Scientist: The target is late competence development protein ComFB from Eubacteriales: MYELNNHTKIVVYQSLQDYLQNNKISCSCERCKADIMAFALNRLPPRYYVSSRGEIMTQWESHALPDQARVMAEVVRAAQHVIASPSHSLDD

The starting minibinder is: SFREVALALAVKTAVRYIQRVLDRVDRLENEDGGLDEEEVEEILETAVENVERFFETLDEVLDEEEDQ

The two are predicted to dock like this:
């Protein structure tokens, strides 16, 4: 079975986890995390690829490190954007 | 500060990458009791080149985002 993958999404997710480990945001619920990812992903080129099921170990790091720099910048920008406009549970 | 947070995140990523490279080298040396030294050197040189390109790309990205 073949799986469609987006390497950019994988890197964005990892960068967000690293960010959250070192920076608390006012709301880290699943919706806010998804908002951060959507914001970042919409500003980054996707890297779609197809893999055979059963790819062992993450191979993305071996030829993608230089490409991660832009992803990291966009994740930080996305997180700071969400922090600057916290999800208002009181807005309704 | 956008630049400071982005740089800190990038450093953590580069460190994690280097740690994985070093773990791979350590496994190779333990498996064969000192595998081919040229292979180890190539692995380390490639890792250094990747880290250098990574930070070069980061510098370009930071300039684009902030006109710095």
């Amino acid at each position: 079975m073949y799986e469609l993958n987006n390497h950019t999404k994988i890197v964005v997710y990892q960068s967000l986890q690293d960010y959250l480990q070192n920076n608390k945001i006012s709301c880290s619920c699943e919706r806010c995390k998804a908002d951060i990812m959507a914001f970042a992903l919409n500003r980054l080129p996707p890297r779609y690829y197809v893999s055979s099921r059963g790819e062992i170990m993450t191979q993305w790091e071996s030829h993608a490190l230089p490409d991660q720099a832009r992803v990291m910048a966009e994740v930080v920008r996305a997180a700071q954007h969400v922090i600057a406009s916290p999800s208002h549970s009181l807005d309704d | 500060s956008f630049r400071e947070v982005a740089l800190a995140l990038a450093v953590k990523t580069a460190v994690r990458y280097i740690q994985r490279v070093l773990d791979r080298v350590d496994r190779l040396e333990n498996e064969d009791g000192g595998l081919d030294e040229e292979e180890v050197e190539e692995i380390l040189e490639t890792a250094v080149e990747n880290v250098e390109r990574f930070f070069e790309t980061l510098d370009e990205v930071l300039d684009e985002e902030e006109d710095q």

All structures and binding effects discussed here are computed, not measured.

What does L9E+L58N+E65G do to the binder? Leu9 touches target Asp18 and Met72, Leu58 meets target Ala69, and Glu65 forms a salt bridge with target Arg77 near the like-charged Glu74.

Colleague: Predicted affinity decreases. Glu9 hydrogen-bonds to target Asn23, but Asn58 and Gly65 hardly reach their partners. Losing two hydrophobic side chains and a salt bridge may outweigh that bond.

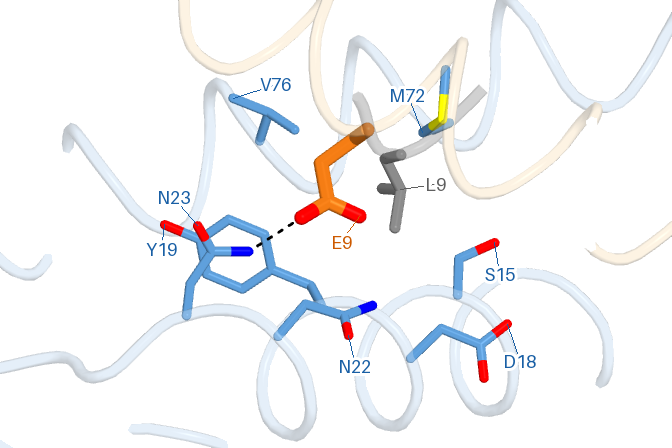
L9E near target Tyr19, Asn23 and Met72, with the old side chain gray, the new one orange and target residues blue. In every panel, a dashed line is a polar contact in that particular model; the text counts only contacts that most of the models share.

Scientist: And V61D alone? Val61 rests against target Arg70.

Colleague: It is predicted to be damaging. Asp61 hydrogen-bonds to that arginine's backbone, while binder Glu64 loses its salt bridge to it. Trading packing and an ion pair for one hydrogen bond seems unfavorable.

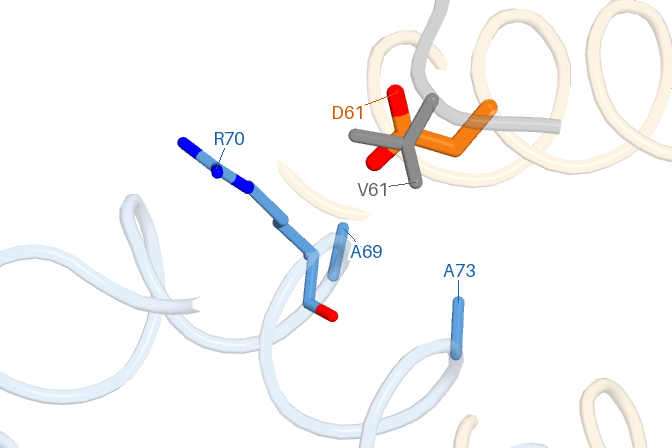
V61D beside target Ala69, Arg70 and Ala73.

Scientist: What about V5Q+D32E+V51I? Val5 contacts target Tyr19 and Val76, loop residue Asp32 has no steady partner, and Val51 grazes target Leu65.

Colleague: Predicted affinity increases, making this the current lead. Gln5 keeps valine's contacts and hydrogen-bonds to target Tyr19, Asn23 and Gln80. Its amide appears to suit this partly polar patch, though the other swaps may contribute.

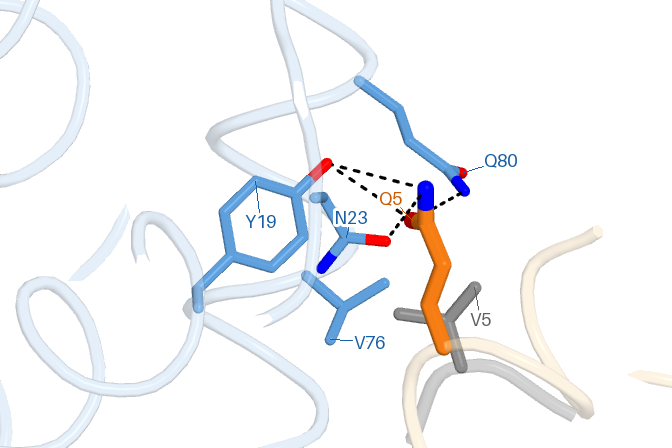
V5Q among target Tyr19, Asn23, Val76 and Gln80.

Scientist: How does T57E+L62I+D67A fare? Of these second-helix residues, only Thr57 has a steady contact, with target Ala69.

Colleague: The variant is predicted to be advantageous and becomes the current lead. Glu57 only brushes target Pro66 and Ala69, and the others stay uninvolved, so the contacts don't explain the gain.

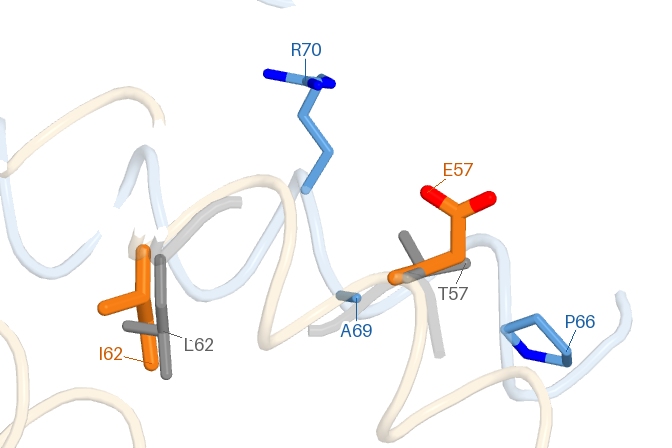
T57E+L62I with target Pro66, Ala69 and Arg70.

Scientist: What happens with Q5I? Gln5 hydrogen-bonds to target Tyr19, Asn23 and Gln80.

Colleague: Predicted affinity is about unchanged, and Gln5 stays. Isoleucine lies against target Tyr19, Asn23 and Val76, suggesting that packing can substitute for those bonds.

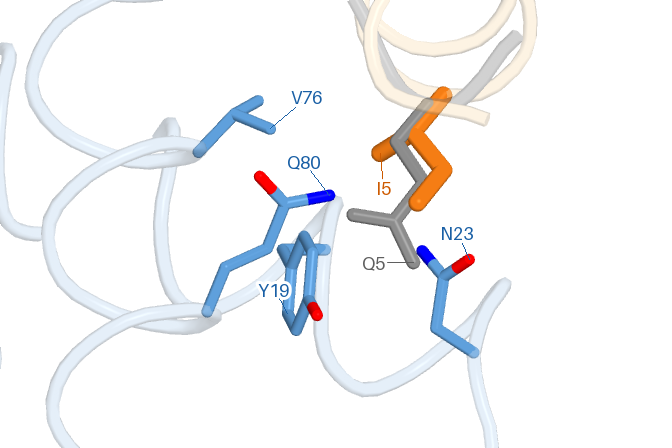
Q5I among target Tyr19, Asn23, Val76 and Gln80.

Scientist: And Q5Y+V61W+E64Y? Gln5 has those same bonds, Val61 touches target Arg70 and Ala73, and Glu64 pairs with target Arg70.

Colleague: Predicted affinity decreases sharply, and no reliable bound arrangement emerges. Three bulky aromatics may crowd the interface, but none can be blamed individually.

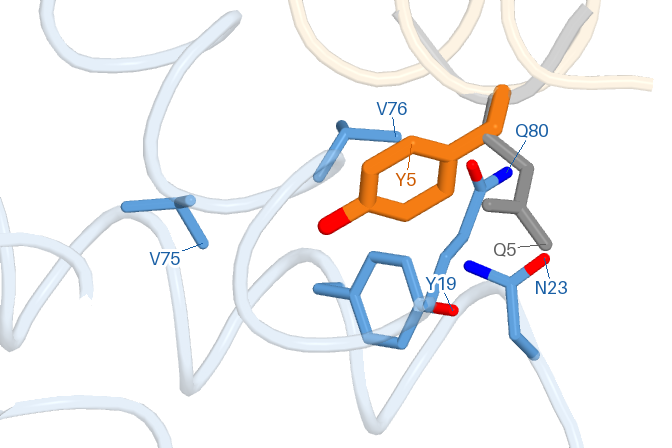
Q5Y, laid onto the earlier design's pose, near target Tyr19, Asn23 and Val76.

Scientist: What of L9N+Y17F+V61G? Leu9 contacts target Asp18, Tyr19, Met72 and Val76; Tyr17 meets target Leu65; Val61 touches target Arg70 and Ala73.

Colleague: This is predicted to be severely damaging. The binder cannot be placed with confidence, perhaps because asparagine and glycine strip hydrophobic packing from both helices. Glycine also tends to destabilize helices.

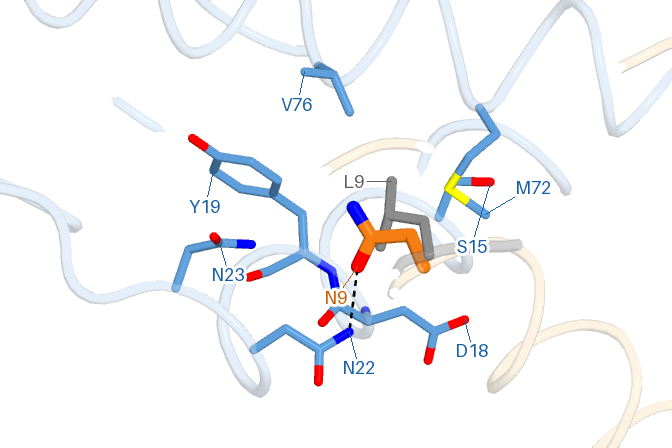
L9N near target Asp18, Tyr19, Met72 and Val76.

Scientist: How about E65Q? Glu65 forms a salt bridge with target Arg77.

Colleague: The swap is predicted to be tolerated, leaving the current lead in place. Gln65 hydrogen-bonds to the same arginine, so the charge looks dispensable.

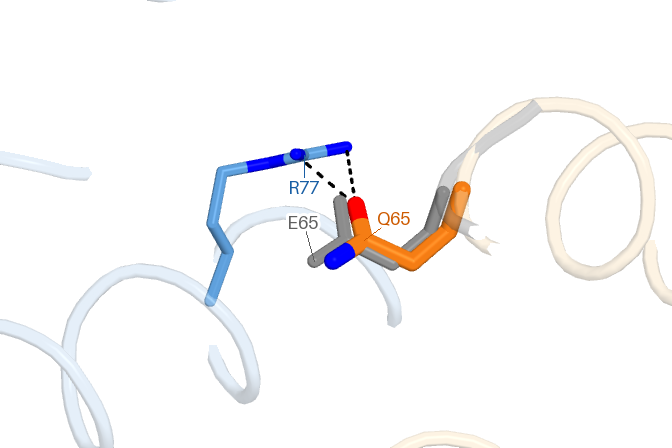
E65Q beside target Arg77.

Scientist: And F54L+E57F+E64D? Phe54 covers target Leu65, Pro66, Gln68, Ala69 and Met72; Glu57 skims target Pro66 and Ala69; Glu64 pairs with target Arg70.

Colleague: Predicted affinity holds level, and the swaps aren't kept. Leu54 loses target Gln68 and the shorter Asp64 loses the salt bridge, while Phe57 settles against target Asp67 and Ala69. Gains and losses may cancel.

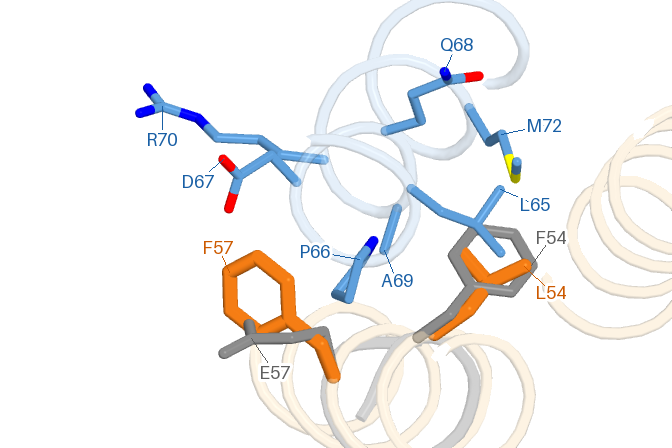
F54L+E57F with target Leu65, Asp67, Ala69 and Met72.

Scientist: What does R16H+I51Y+R53L do? Arg16 touches target Gln14 and pairs with Asp18, while Ile51 and Arg53 meet target Leu65 and Pro66, respectively.

Colleague: It is predicted to be tolerated, without displacing the current lead. His16 hydrogen-bonds to target Gln14 and Asp18, and the other two keep their partners. Similar coverage probably explains the similar result.

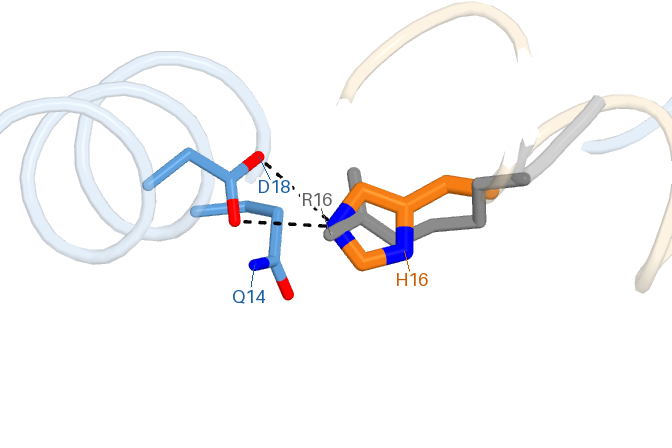
R16H beside target Gln14 and Asp18.

Scientist: What about A10V+Y17L+R53I? Ala10 grazes target Met72, Tyr17 contacts target Leu65, and Arg53 touches target Pro66.

Colleague: Here predicted affinity decreases. Val10 reaches target Ala69 and Leu17 shifts to target His63, but Ile53 disengages and binder Phe54 loses target Leu65 and Pro66. Uncovering that hydrophobic patch is a plausible cause.

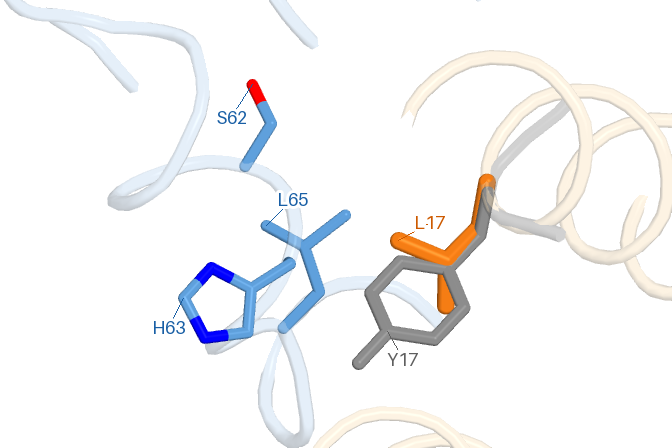
Y17L near target Ser62, His63 and Leu65.

Scientist: And Q5F+L9V+V61E? Gln5 and Leu9 both contact target Tyr19 and Val76, among others, and Val61 meets target Arg70 and Ala73.

Colleague: The combination is predicted to be damaging. Glu61 gains a salt bridge to target Arg77, but Phe5 lacks glutamine's hydrogen bonds, Val9 misses target Val76, and binder Lys12 loses its bond to target Asn22. These losses may add up.

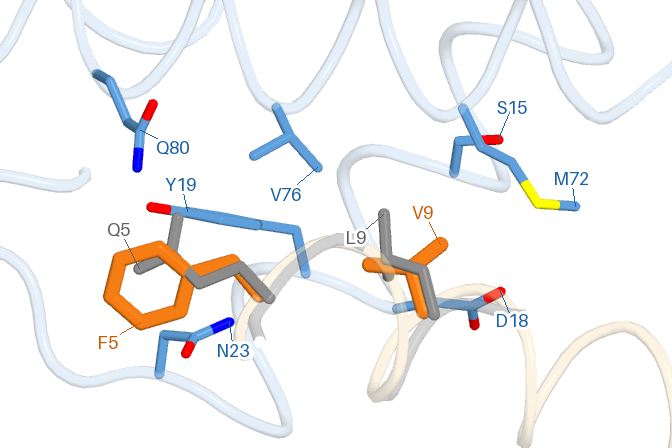
Q5F+L9V with target Tyr19, Asn23, Met72 and Val76.

Scientist: How does E57A fare? Glu57 lightly touches target Pro66 and Ala69.

Colleague: Predicted affinity hardly moves, so Glu57 stays. Alanine makes the same glancing contacts, suggesting that glutamate's side chain contributes little.

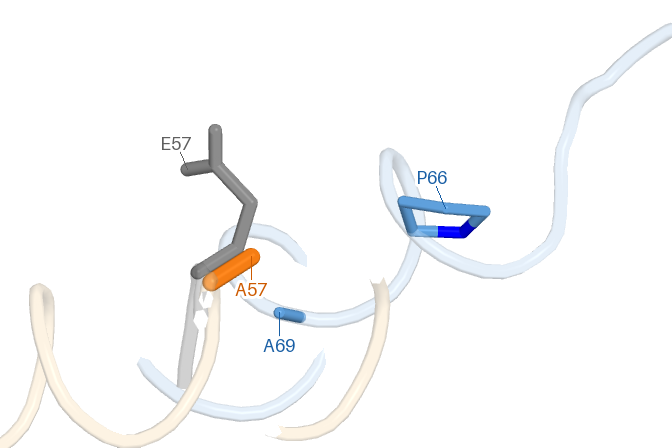
E57A beside target Pro66 and Ala69.

Scientist: And T13F? Thr13, on the first helix, contacts target Met72.

Colleague: Predicted affinity increases, and Phe13 joins the current lead. Its ring reaches target Val11, Trp60, Leu65, Gln68 and Met72, apparently filling a largely hydrophobic space that threonine leaves open.

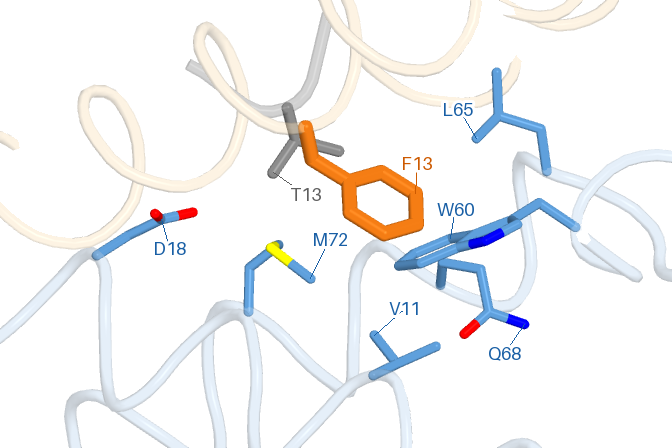
T13F among target Val11, Trp60, Leu65, Gln68 and Met72.

Scientist: What of R20M+E65I? Arg20 lies against target Trp60, and Glu65 pairs with target Arg77.

Colleague: The pair is predicted to be advantageous and is carried forward. Met20 contacts target Gln59 and Trp60, while Ile65 meets target Ala73 and Arg77. Added nonpolar packing at either site could be responsible.

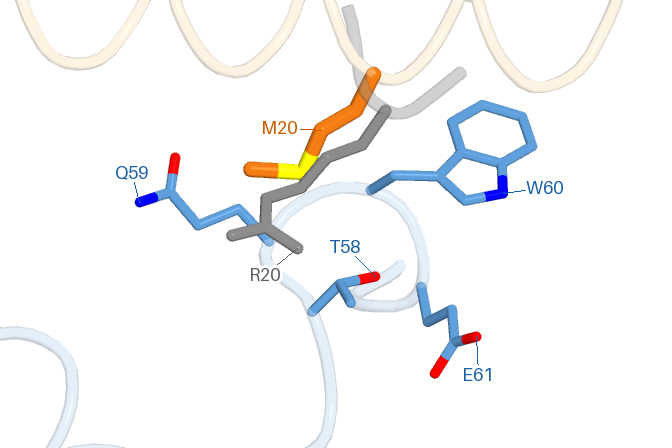
R20M beside target Gln59 and Trp60.

Scientist: What happens with Q5L+K12A+N50D? Gln5 bonds to target Tyr19, Asn23 and Gln80, Lys12 bonds to target Gln21 and Asn22, and Asn50 touches target Leu65.

Colleague: Predicted affinity decreases. Leu5 retains packing with target Tyr19 and Val76, but those hydrogen bonds vanish, and Ala12 and Asp50 make only faint contact. Since isoleucine is tolerated at position 5, the other swaps may matter more.

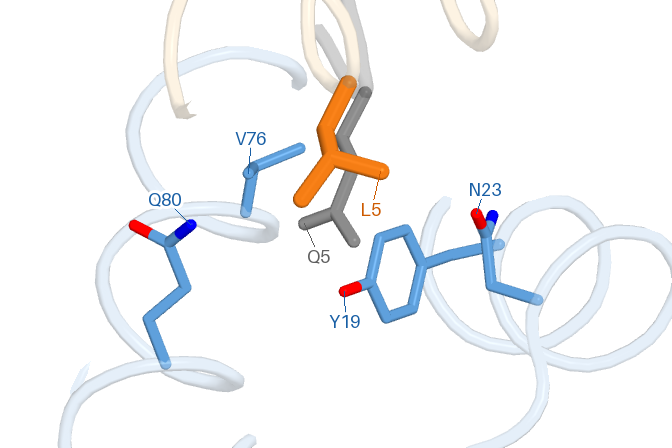
Q5L among target Tyr19, Asn23, Val76 and Gln80.

Scientist: And F2D+M20H+L58Y? Phe2 covers target Ala73, Val76 and Arg77; Met20 meets target Gln59 and Trp60; Leu58 touches target Ala69.

Colleague: This variant is predicted to be highly damaging, with no dependable bound structure. Putting a charge on a mostly nonpolar patch could be costly, as could crowding from Tyr58.

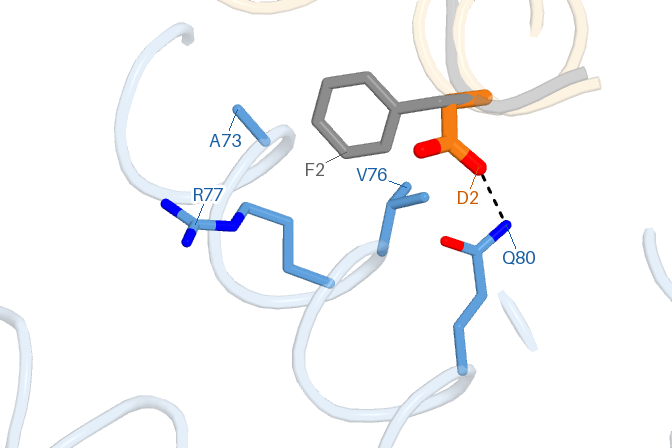
F2D near target Ala73, Val76, Arg77 and Gln80.

Scientist: How about F13T+N30R+V48R? Phe13 now contacts target Val11, Gln59, Leu65, Gln68 and Met72; the other two have no steady partners.

Colleague: Predicted affinity stays about the same, and the current lead stands. Thr13 keeps only target Met72. Given phenylalanine's earlier benefit, the arginines might compensate, but the contacts don't show how.

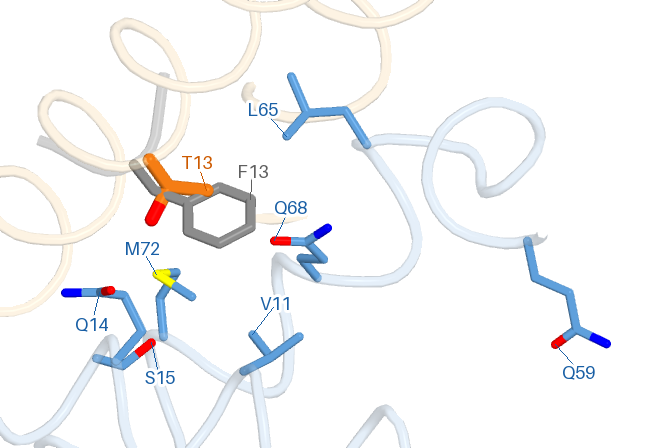
F13T among target Val11, Gln59, Leu65, Gln68 and Met72.

Scientist: And Q68F? The binder's terminal Gln68 hydrogen-bonds to target Arg77.

Colleague: Predicted affinity decreases greatly. Phe68 finds no stable partner, and binder Arg53 and Phe54 both lose target Pro66. The polar end may help seat the second helix, though one lost bond hardly explains so large an effect.

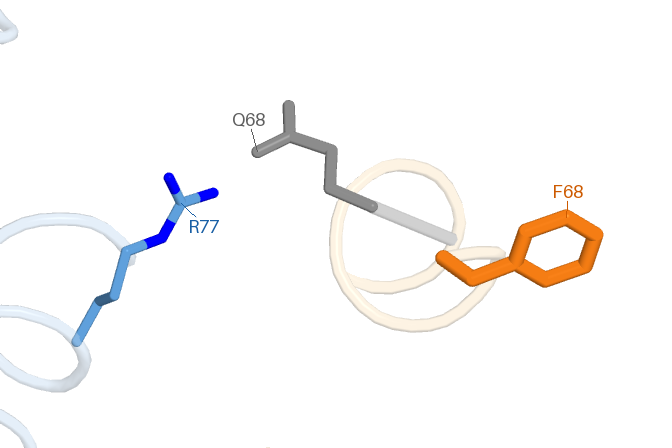
Q68F with target Arg77.

Scientist: Which design comes out best overall?

Colleague: The one carrying V5Q+T13F+R20M+D32E+V51I+T57E+L62I+E65I+D67A. Its predicted affinity is far above the starting design's, and its interface is confidently modelled.

Its sequence is: SFREQALALAVKFAVRYIQMVLDRVDRLENEEGGLDEEEVEEILETAVENIERFFEELDEVIDEIEAQ

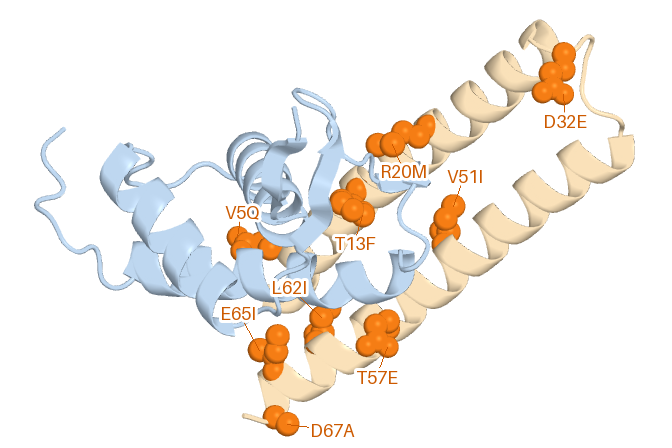
The final complex, with the target pale blue, the binder pale orange and side chains that differ from the start as orange spheres.

Scientist: What does this target want from a binder?

Colleague: The predictions favor a hydrophobic face spanning both binder helices. Leu9, Phe13 and Phe54 gather around target Met72, Phe2 covers target Ala73 and Val76, and Tyr17 and Met20 meet target Trp60. Compact, nonpolar Leu58 and Val61 face target Ala69 and Arg70.

Around that face, they favor hydrogen-bonding or charged side chains: Lys12 for target Asn22, Arg16 for target Asp18, and the binder's Gln68 for target Arg77. Binder position 5 accepts glutamine or isoleucine, and positions 57 and 65 need no charge.

They disfavor aspartate at binder position 61 and phenylalanine at 68. With less certainty, because the swaps come in groups, they also argue against polar residues at 2 and 9, bulky aromatics at 58 and 61, and uncovering target Leu65 and Pro66.